Reading the interface of a minibinder against a PTS subunit IIA

The starting design is a 75-residue helical minibinder that lays its second and third helices against the PTS lactose/cellobiose transporter subunit IIA from Aerococcus, possibly just one domain of it. All structures here are computed, and each change in binding reflects how a structure prediction model rates that variant's interface, with nothing measured.

Target: MKLMKQDQMETVMGIIVNAGNAKSETMEALKLIKEKEFVQARKKLNKANESLILAHKKQTELLTLEAQGTSVDVDLITIHSQDHLMNAITNYDLVKELIEIFEAL

Starting binder: SSESSLRSPEILRRFLSRVRRAAEKIDDPEEVEIIVESAESRVERLAESPDLTEEQFASSLDDLGDFLDFIAALQ

The predicted pose of the binder on its target:
């Protein structure tokens, strides 16, 4: 933590927030699937994908900042942010498949 | 009213309480300053974002609070 600069902290918070936004939009898409509103569910997934792109940009920025060496605490904080991003990607991929399954029913 | 007045004061107060609790667990005043300034900057941007619903705003602050709890646990 003592090695984490303000730019690194802001970038990590950016990953967490954008991954969270993607997850929120993905869960709204799931609600729309339950209501058989598949066009609107796809629109929500498109918005979720926009947030994932922003989170990925922040992840790339973080890798550039970390190329100069890190502490164990900075590595753990980075891993924590990646968990949020991986969770959001997995939820997105799953709900995208659920749209196709339920629309075919 | 300002754009910040369109957001729930209760959600903001709850988040700022989480920031304070996390900051209390951190010994280094320079690290506290970085965490507090970064959280305040991020909240301000989220509060002003026209694309976020109030529910998404609250969820983003919950995620940031969980992250601050994680940082504090590293102490």
């Amino acid at each position: 933590m003592k090695l984490m600069k303000q730019d690194q902290m802001e970038t990590v918070m950016g990953i967490i927030v954008n991954a969270g936004n993607a997850k929120s939009e993905t869960m709204e898409a799931l609600k729309l699937i339950k209501e058989k509103e598949f066009v609107q569910a796809r629109k929500k997934l498109n918005k979720a994908n926009e947030s994932l792109i922003l989170a990925h940009k922040k992840q790339t920025e973080l890798l550039t900042l970390e190329a100069q060496g890190t502490s164990v605490d900075v590595d753990l904080i980075t891993i924590h942010s990646q968990d949020h991003l991986m969770n959001a990607i997995t939820n997105y991929d799953l709900v995208k498949e659920l749209i196709e399954i339920f629309e075919a029913l | 009213s300002s754009e910040s007045s369109l957001r729930s004061p209760e959600i903001l107060r709850r988040f700022l309480s989480r920031v304070r609790r996390a900051a209390e667990k951190i010994d280094d005043p320079e690290e506290v300053e970085i965490i507090v300034e970064s959280a305040e900057s991020r909240v301000e941007r989220l509060a002003e974002s026209p694309d976020l619903t109030e529910e998404q705003f609250a969820s983003s602050l919950d995620d940031l609070g969980d992250f601050l709890d994680f940082i504090a646990a590293l102490q």

From binder helix 3, Phe67 sits among target Met9, Val12, Met13, Ile16, Ile77 and His80, flanked by the binder's Leu64, Phe70, Ile71 and Leu74. From helix 2, Arg42 and Arg45 form salt bridges with target Glu10. Each mutant is built on, and compared with, the current leading design, which I call the incumbent.

The first mutant combines E37Q and L74R, and predicted binding is sharply reduced. Binder Glu37 only grazes target Gln6, whereas Leu74 rests against target Ile77. A charged arginine plausibly suits that greasy spot poorly, but the mutant cannot be placed reliably, so its contacts are unknown.

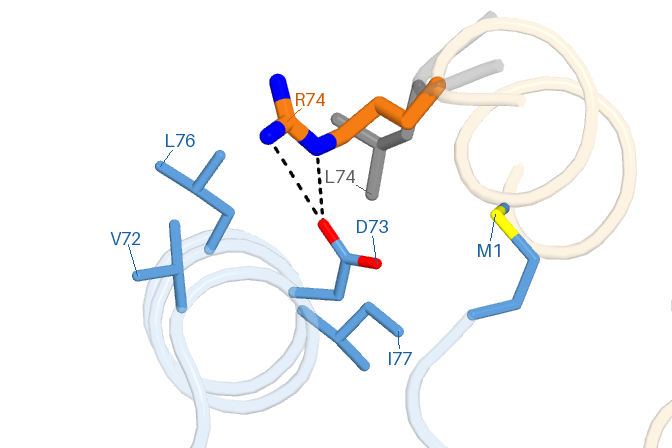
L74R beside target Met1, Leu76 and Ile77, with the old side chain gray, the new one orange and target residues blue. Only one of the repeated predictions is pictured each time, with dashes for its possible hydrogen bonds; the text follows the consensus of the predictions, so the two can differ.

With E31G, S38T and R45K, the predicted effect is strongly negative, and no dependable binding mode emerges. In the incumbent, these helix 2 positions meet target Met1, the Met9/Met13 pair and Glu10, respectively. Glycine may loosen the helix, threonine adds a branch in close quarters, and lysine keeps the charge but changes its reach. Any of them could be responsible.

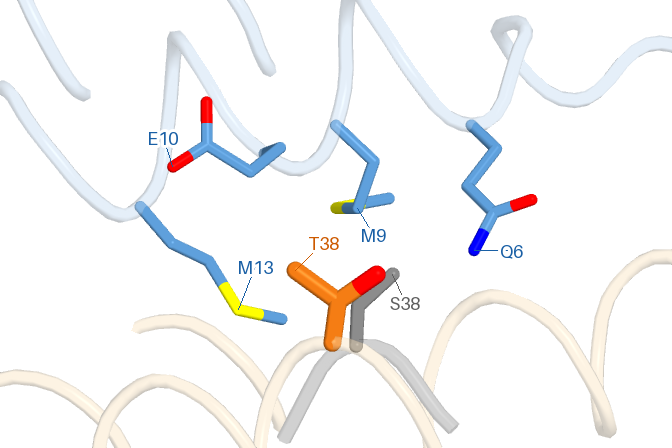
S38T with target Gln6, Met9, Glu10 and Met13.

L52D plus L74V lowers predicted binding a great deal, leaving the docking uncertain. Binder Leu52, in a loop, only brushes target Asn21. Valine at 74 stays hydrophobic, but it may be too short for target Ile77 and is less comfortable in a helix.

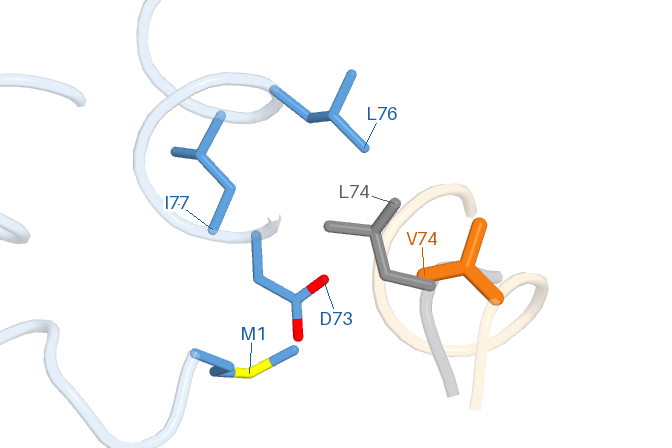
L74V, overlaid on the earlier design's pose, near target Met1, Leu76 and Ile77.

Next come E31V, R42H and L64V, whose predicted effect is heavily negative. Binder Glu31 lies against target Met1, Arg42 pairs with target Glu10, and Leu64 covers target Met13 and Val17. Histidine probably gives up the salt bridge and valine at 64 some coverage, though there is no trustworthy complex to check.

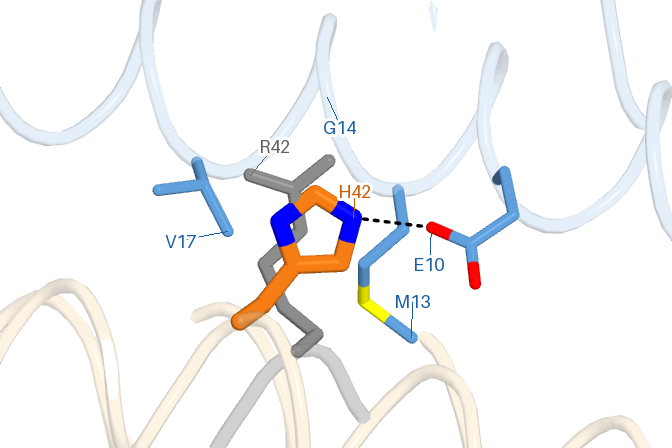
R42H among target Glu10, Met13, Gly14 and Val17.

For I35M, S60A and D63P, predicted binding falls steeply and the placement is unresolved. Binder Ile35 and Asp63 make only marginal contact, but Ser60 hydrogen-bonds to target Asn21, which alanine's side chain cannot do. Proline in the middle of helix 3 is another likely culprit.

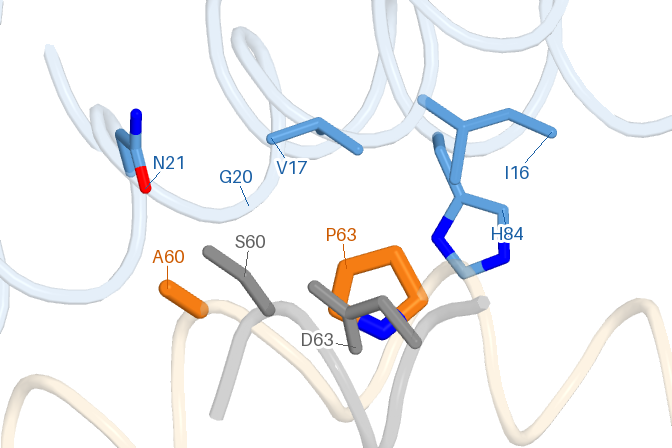
D63P and S60A facing target Ile16, Val17, Gly20 and Asn21.

I35L, E37K and I71V together improve predicted binding. Binder Leu35 settles against target Met9, which isoleucine only skimmed, while Lys37 remains at the fringe of target Gln6. The smaller Val71 keeps target Ile77 and exchanges Met1 and Met9 for Leu3, and binder Glu31 gains a hydrogen bond to that leucine's backbone. This suggests a better fit around the target's N-terminal segment. All three substitutions pass into the new incumbent.

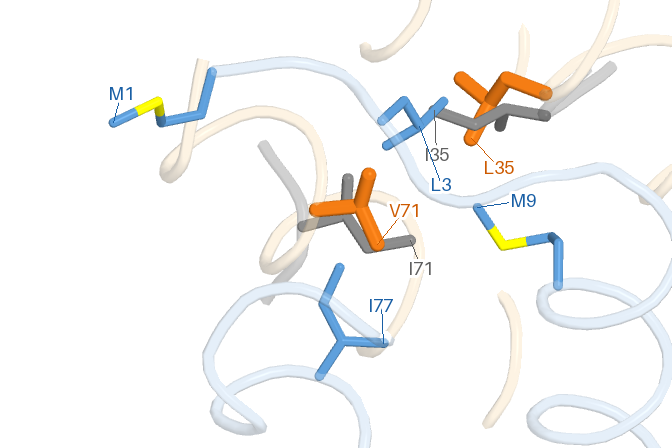
I71V and I35L with target Met1, Leu3, Met9 and Ile77.

The mutant carrying K37T, D51W and L68M has a large negative predicted effect, with no credible docking. These binder positions only just reach target Gln6, Lys47 and Met13, respectively, so the old contacts do not explain the loss.

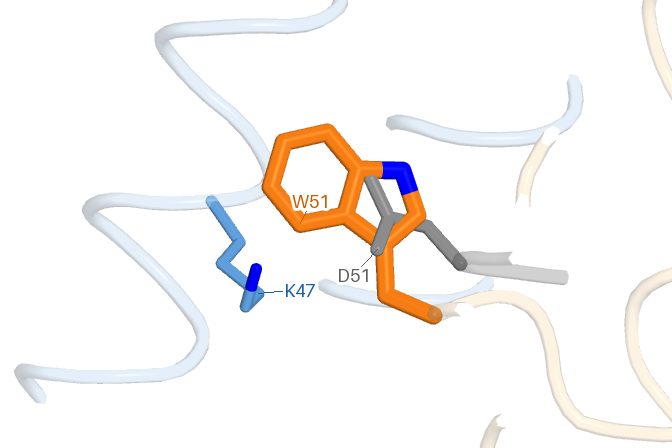
D51W near target Lys47.

L64F, F67M and F70H leave predicted binding greatly reduced. They rework the hydrophobic face of binder helix 3, which spans target Met13 and Val17 across to Ile77 and His80. Position 64 gets bulkier, 67 loses its ring and 70 becomes more polar. A spoiled fit is a reasonable inference, although the new arrangement cannot be determined.

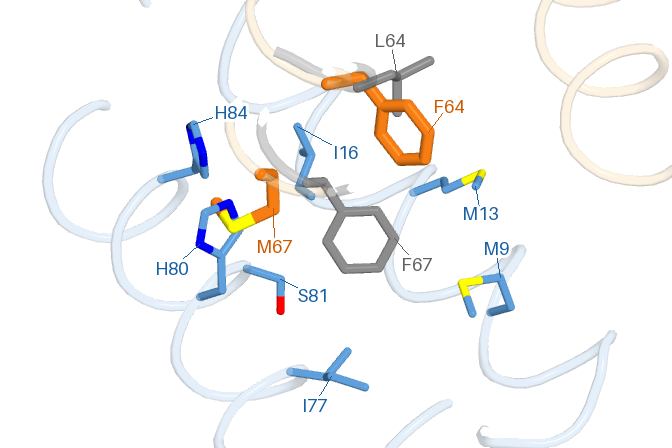
F67M and L64F, superimposed on the earlier design's pose, with target Met9, Met13, Ile16, Ile77 and His80.

With R42V and D51A, predicted binding is greatly improved. In the incumbent, binder Arg42 hydrogen-bonds to the backbone of target Glu10 and touches Met13 and Val17, but also sits near the like charge of target Lys58. Val42 nestles against target Glu10 and Met13 without that likely repulsion, and binder Ser41 now hydrogen-bonds to Glu10. Binder Leu74 picks up target Met1, while Phe70 lets go of target Leu76. Ala51 drops a faint contact with target Lys47. Both substitutions are kept.

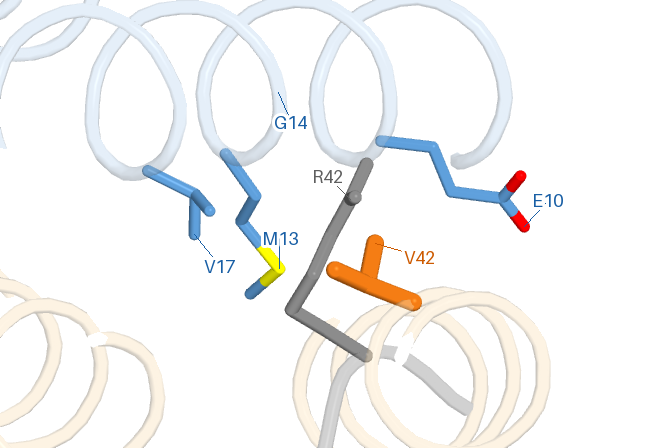
R42V against target Glu10, Met13, Gly14 and Val17.

The predicted effect of E31N, E40L and D63S is positive. Binder Glu31 hydrogen-bonds to the backbone of target Lys2 and Leu3, and Asn31 shifts this to Met1 and Leu3. Its amide can both donate and accept hydrogen bonds, which suits exposed backbone. Position 40 stays off the interface and Ser63 at its margin. Elsewhere, binder Glu30 gains a salt bridge with target Lys2, Ile34 meets target Met9, and Ser59 bonds to target Asn21. The credit cannot be divided, and this mutant becomes the incumbent.

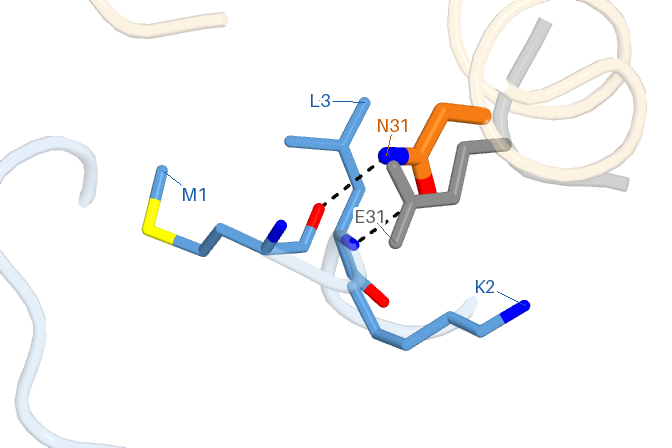
E31N alongside target Met1, Lys2 and Leu3.

E30D with R45L reduces predicted binding. Binder Asp30 preserves the salt bridge to target Lys2, but Leu45 loses the one to target Glu10 and finds no lasting contact in return. That missing charge pair is the likelier cause.

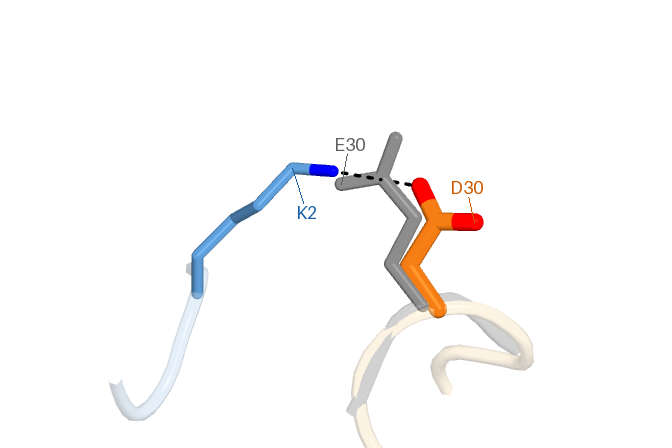
E30D next to target Lys2.

Pairing S38E with L74A gives a strongly negative predicted effect and no settled complex. Binder Ser38 fits against target Met9 and Met13, where glutamate would bring bulk and a negative charge close to target Glu10. Alanine at 74 would give up most of the side chain that covers target Met1, Leu76 and Ile77.

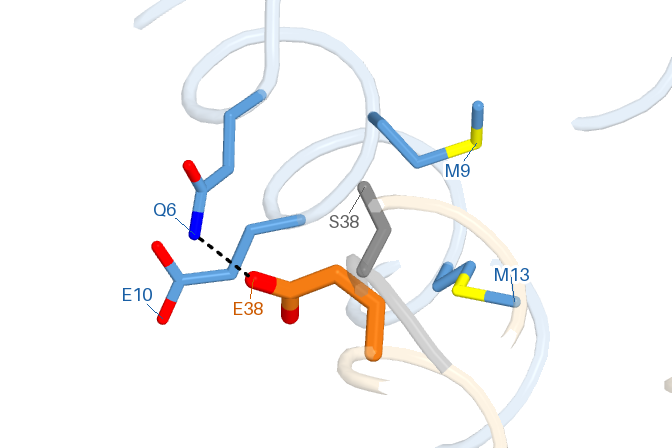
S38E with target Gln6, Met9, Glu10 and Met13.

Predicted binding is reduced by N31F, F70T and Q75V. Binder Phe31 reaches target Met9 and Ile77 but forfeits the backbone hydrogen bonds. Thr70 keeps target His80 while losing Ile77, and Val75 loses a light touch on target Met1 and Leu3. The binder's Glu30 salt bridge also goes, as do the contacts of Val71 with target Leu3 and Leu74 with target Ile77. The new hydrophobic contacts, including binder Ala39 on target Met13, apparently do not compensate.

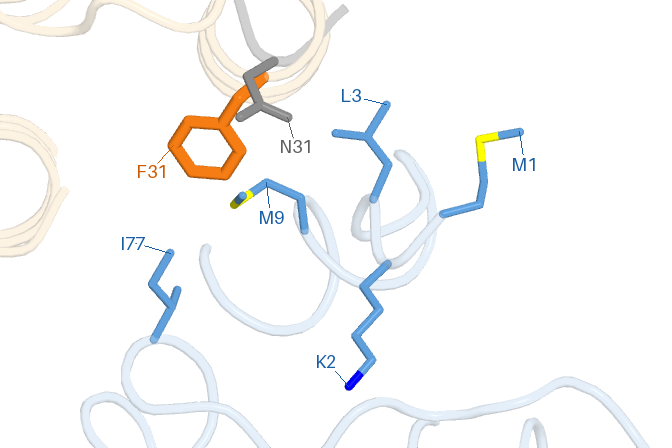
N31F with target Met1, Lys2, Leu3, Met9 and Ile77.

L35I and V42R restore two starting residues, and predicted binding drops sharply. Binder Ile35 contacts target Leu3 instead of Met9. Arg42 is again near target Lys58, and the hydrogen bond from binder Ser41 to target Glu10 disappears, along with Ser60's contact on target Val17. Since Ala51 is still present, this points to position 42 as a source of the earlier large gain, though L35I clouds the comparison.

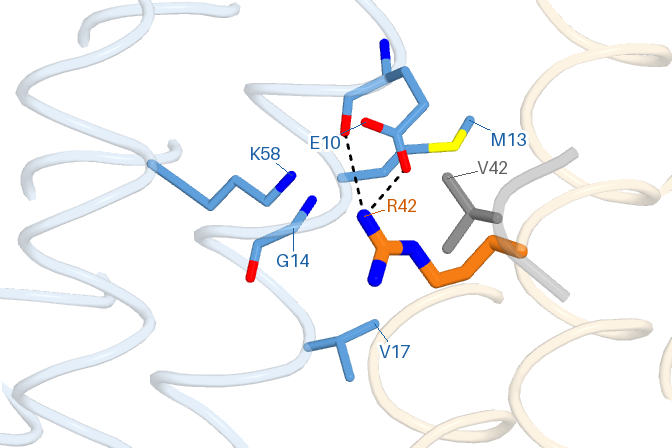
V42R with target Glu10, Met13, Val17 and Lys58.

For N31L, Q56L and F67L, the predicted effect is severely negative, and the binder's position becomes unclear. Leucine's side chain cannot make the hydrogen bonds from binder Asn31 to the target backbone or from Gln56 to target Glu25. At 67 it probably underfills the space the ring occupies.

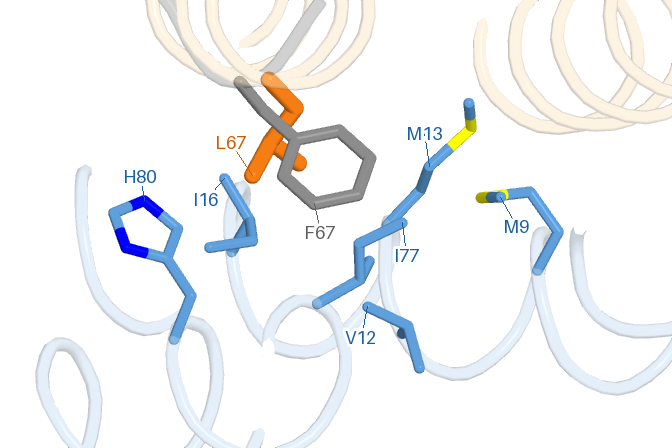
F67L, laid over the earlier design's pose, amid target Met9, Val12, Met13, Ile16, Ile77 and His80.

S41R and S59Q leave predicted binding essentially unchanged. Both binder serines give up hydrogen bonds, but Arg41 still leans on target Glu10, and Gln59 lies against target Asn21 and Ser24. The longer side chains may repay what is lost. The incumbent stays.

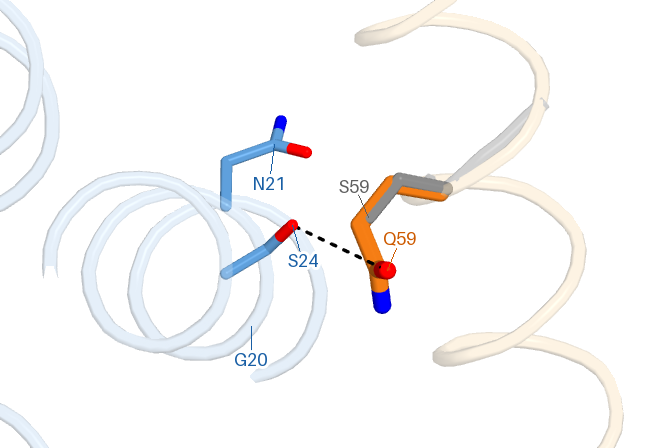
S59Q near target Gly20, Asn21 and Ser24.

The best design overall carries E31N, I35L, E37K, E40L, R42V, D51A, D63S and I71V. Its predicted binding is greatly improved over the start, and its interface is modelled with confidence.

Final binder: SSESSLRSPEILRRFLSRVRRAAEKIDDPENVEILVKSALSVVERLAESPALTEEQFASSLDSLGDFLDFVAALQ

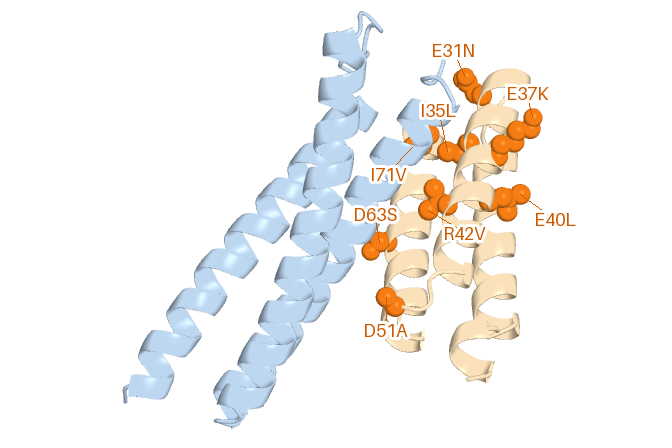
The whole final complex, with the target pale blue, the binder pale orange and side chains that differ from the start as orange spheres.

Because substitutions always come in groups, the preferences at individual positions are inferences. The predictions favor a hydrophobic helix 3 face over target Met9, Met13, Val17 and Ile77, with binder Phe67 at its center, Leu64, Phe70 and Leu74 around it, and a compact valine at 71. On binder helix 2, they favor leucine at 35, a small serine at 38 and a neutral valine at 42.

Around that core, the predictions favor polar partners: binder Asn31 for the target's N-terminal backbone, an acid at 30 for target Lys2, Arg45 for target Glu10, and Gln56 and Ser60 for target Glu25 and Asn21. Binder positions 41 and 59 appear tolerant of longer polar side chains. The binder changes to avoid are a positive charge at 42 near target Lys58, shrinking or charging Leu74, removing the ring at 67, enlarging Ser38, putting proline inside helix 3, and trading the polar contacts at 31 and 45 for hydrophobic bulk.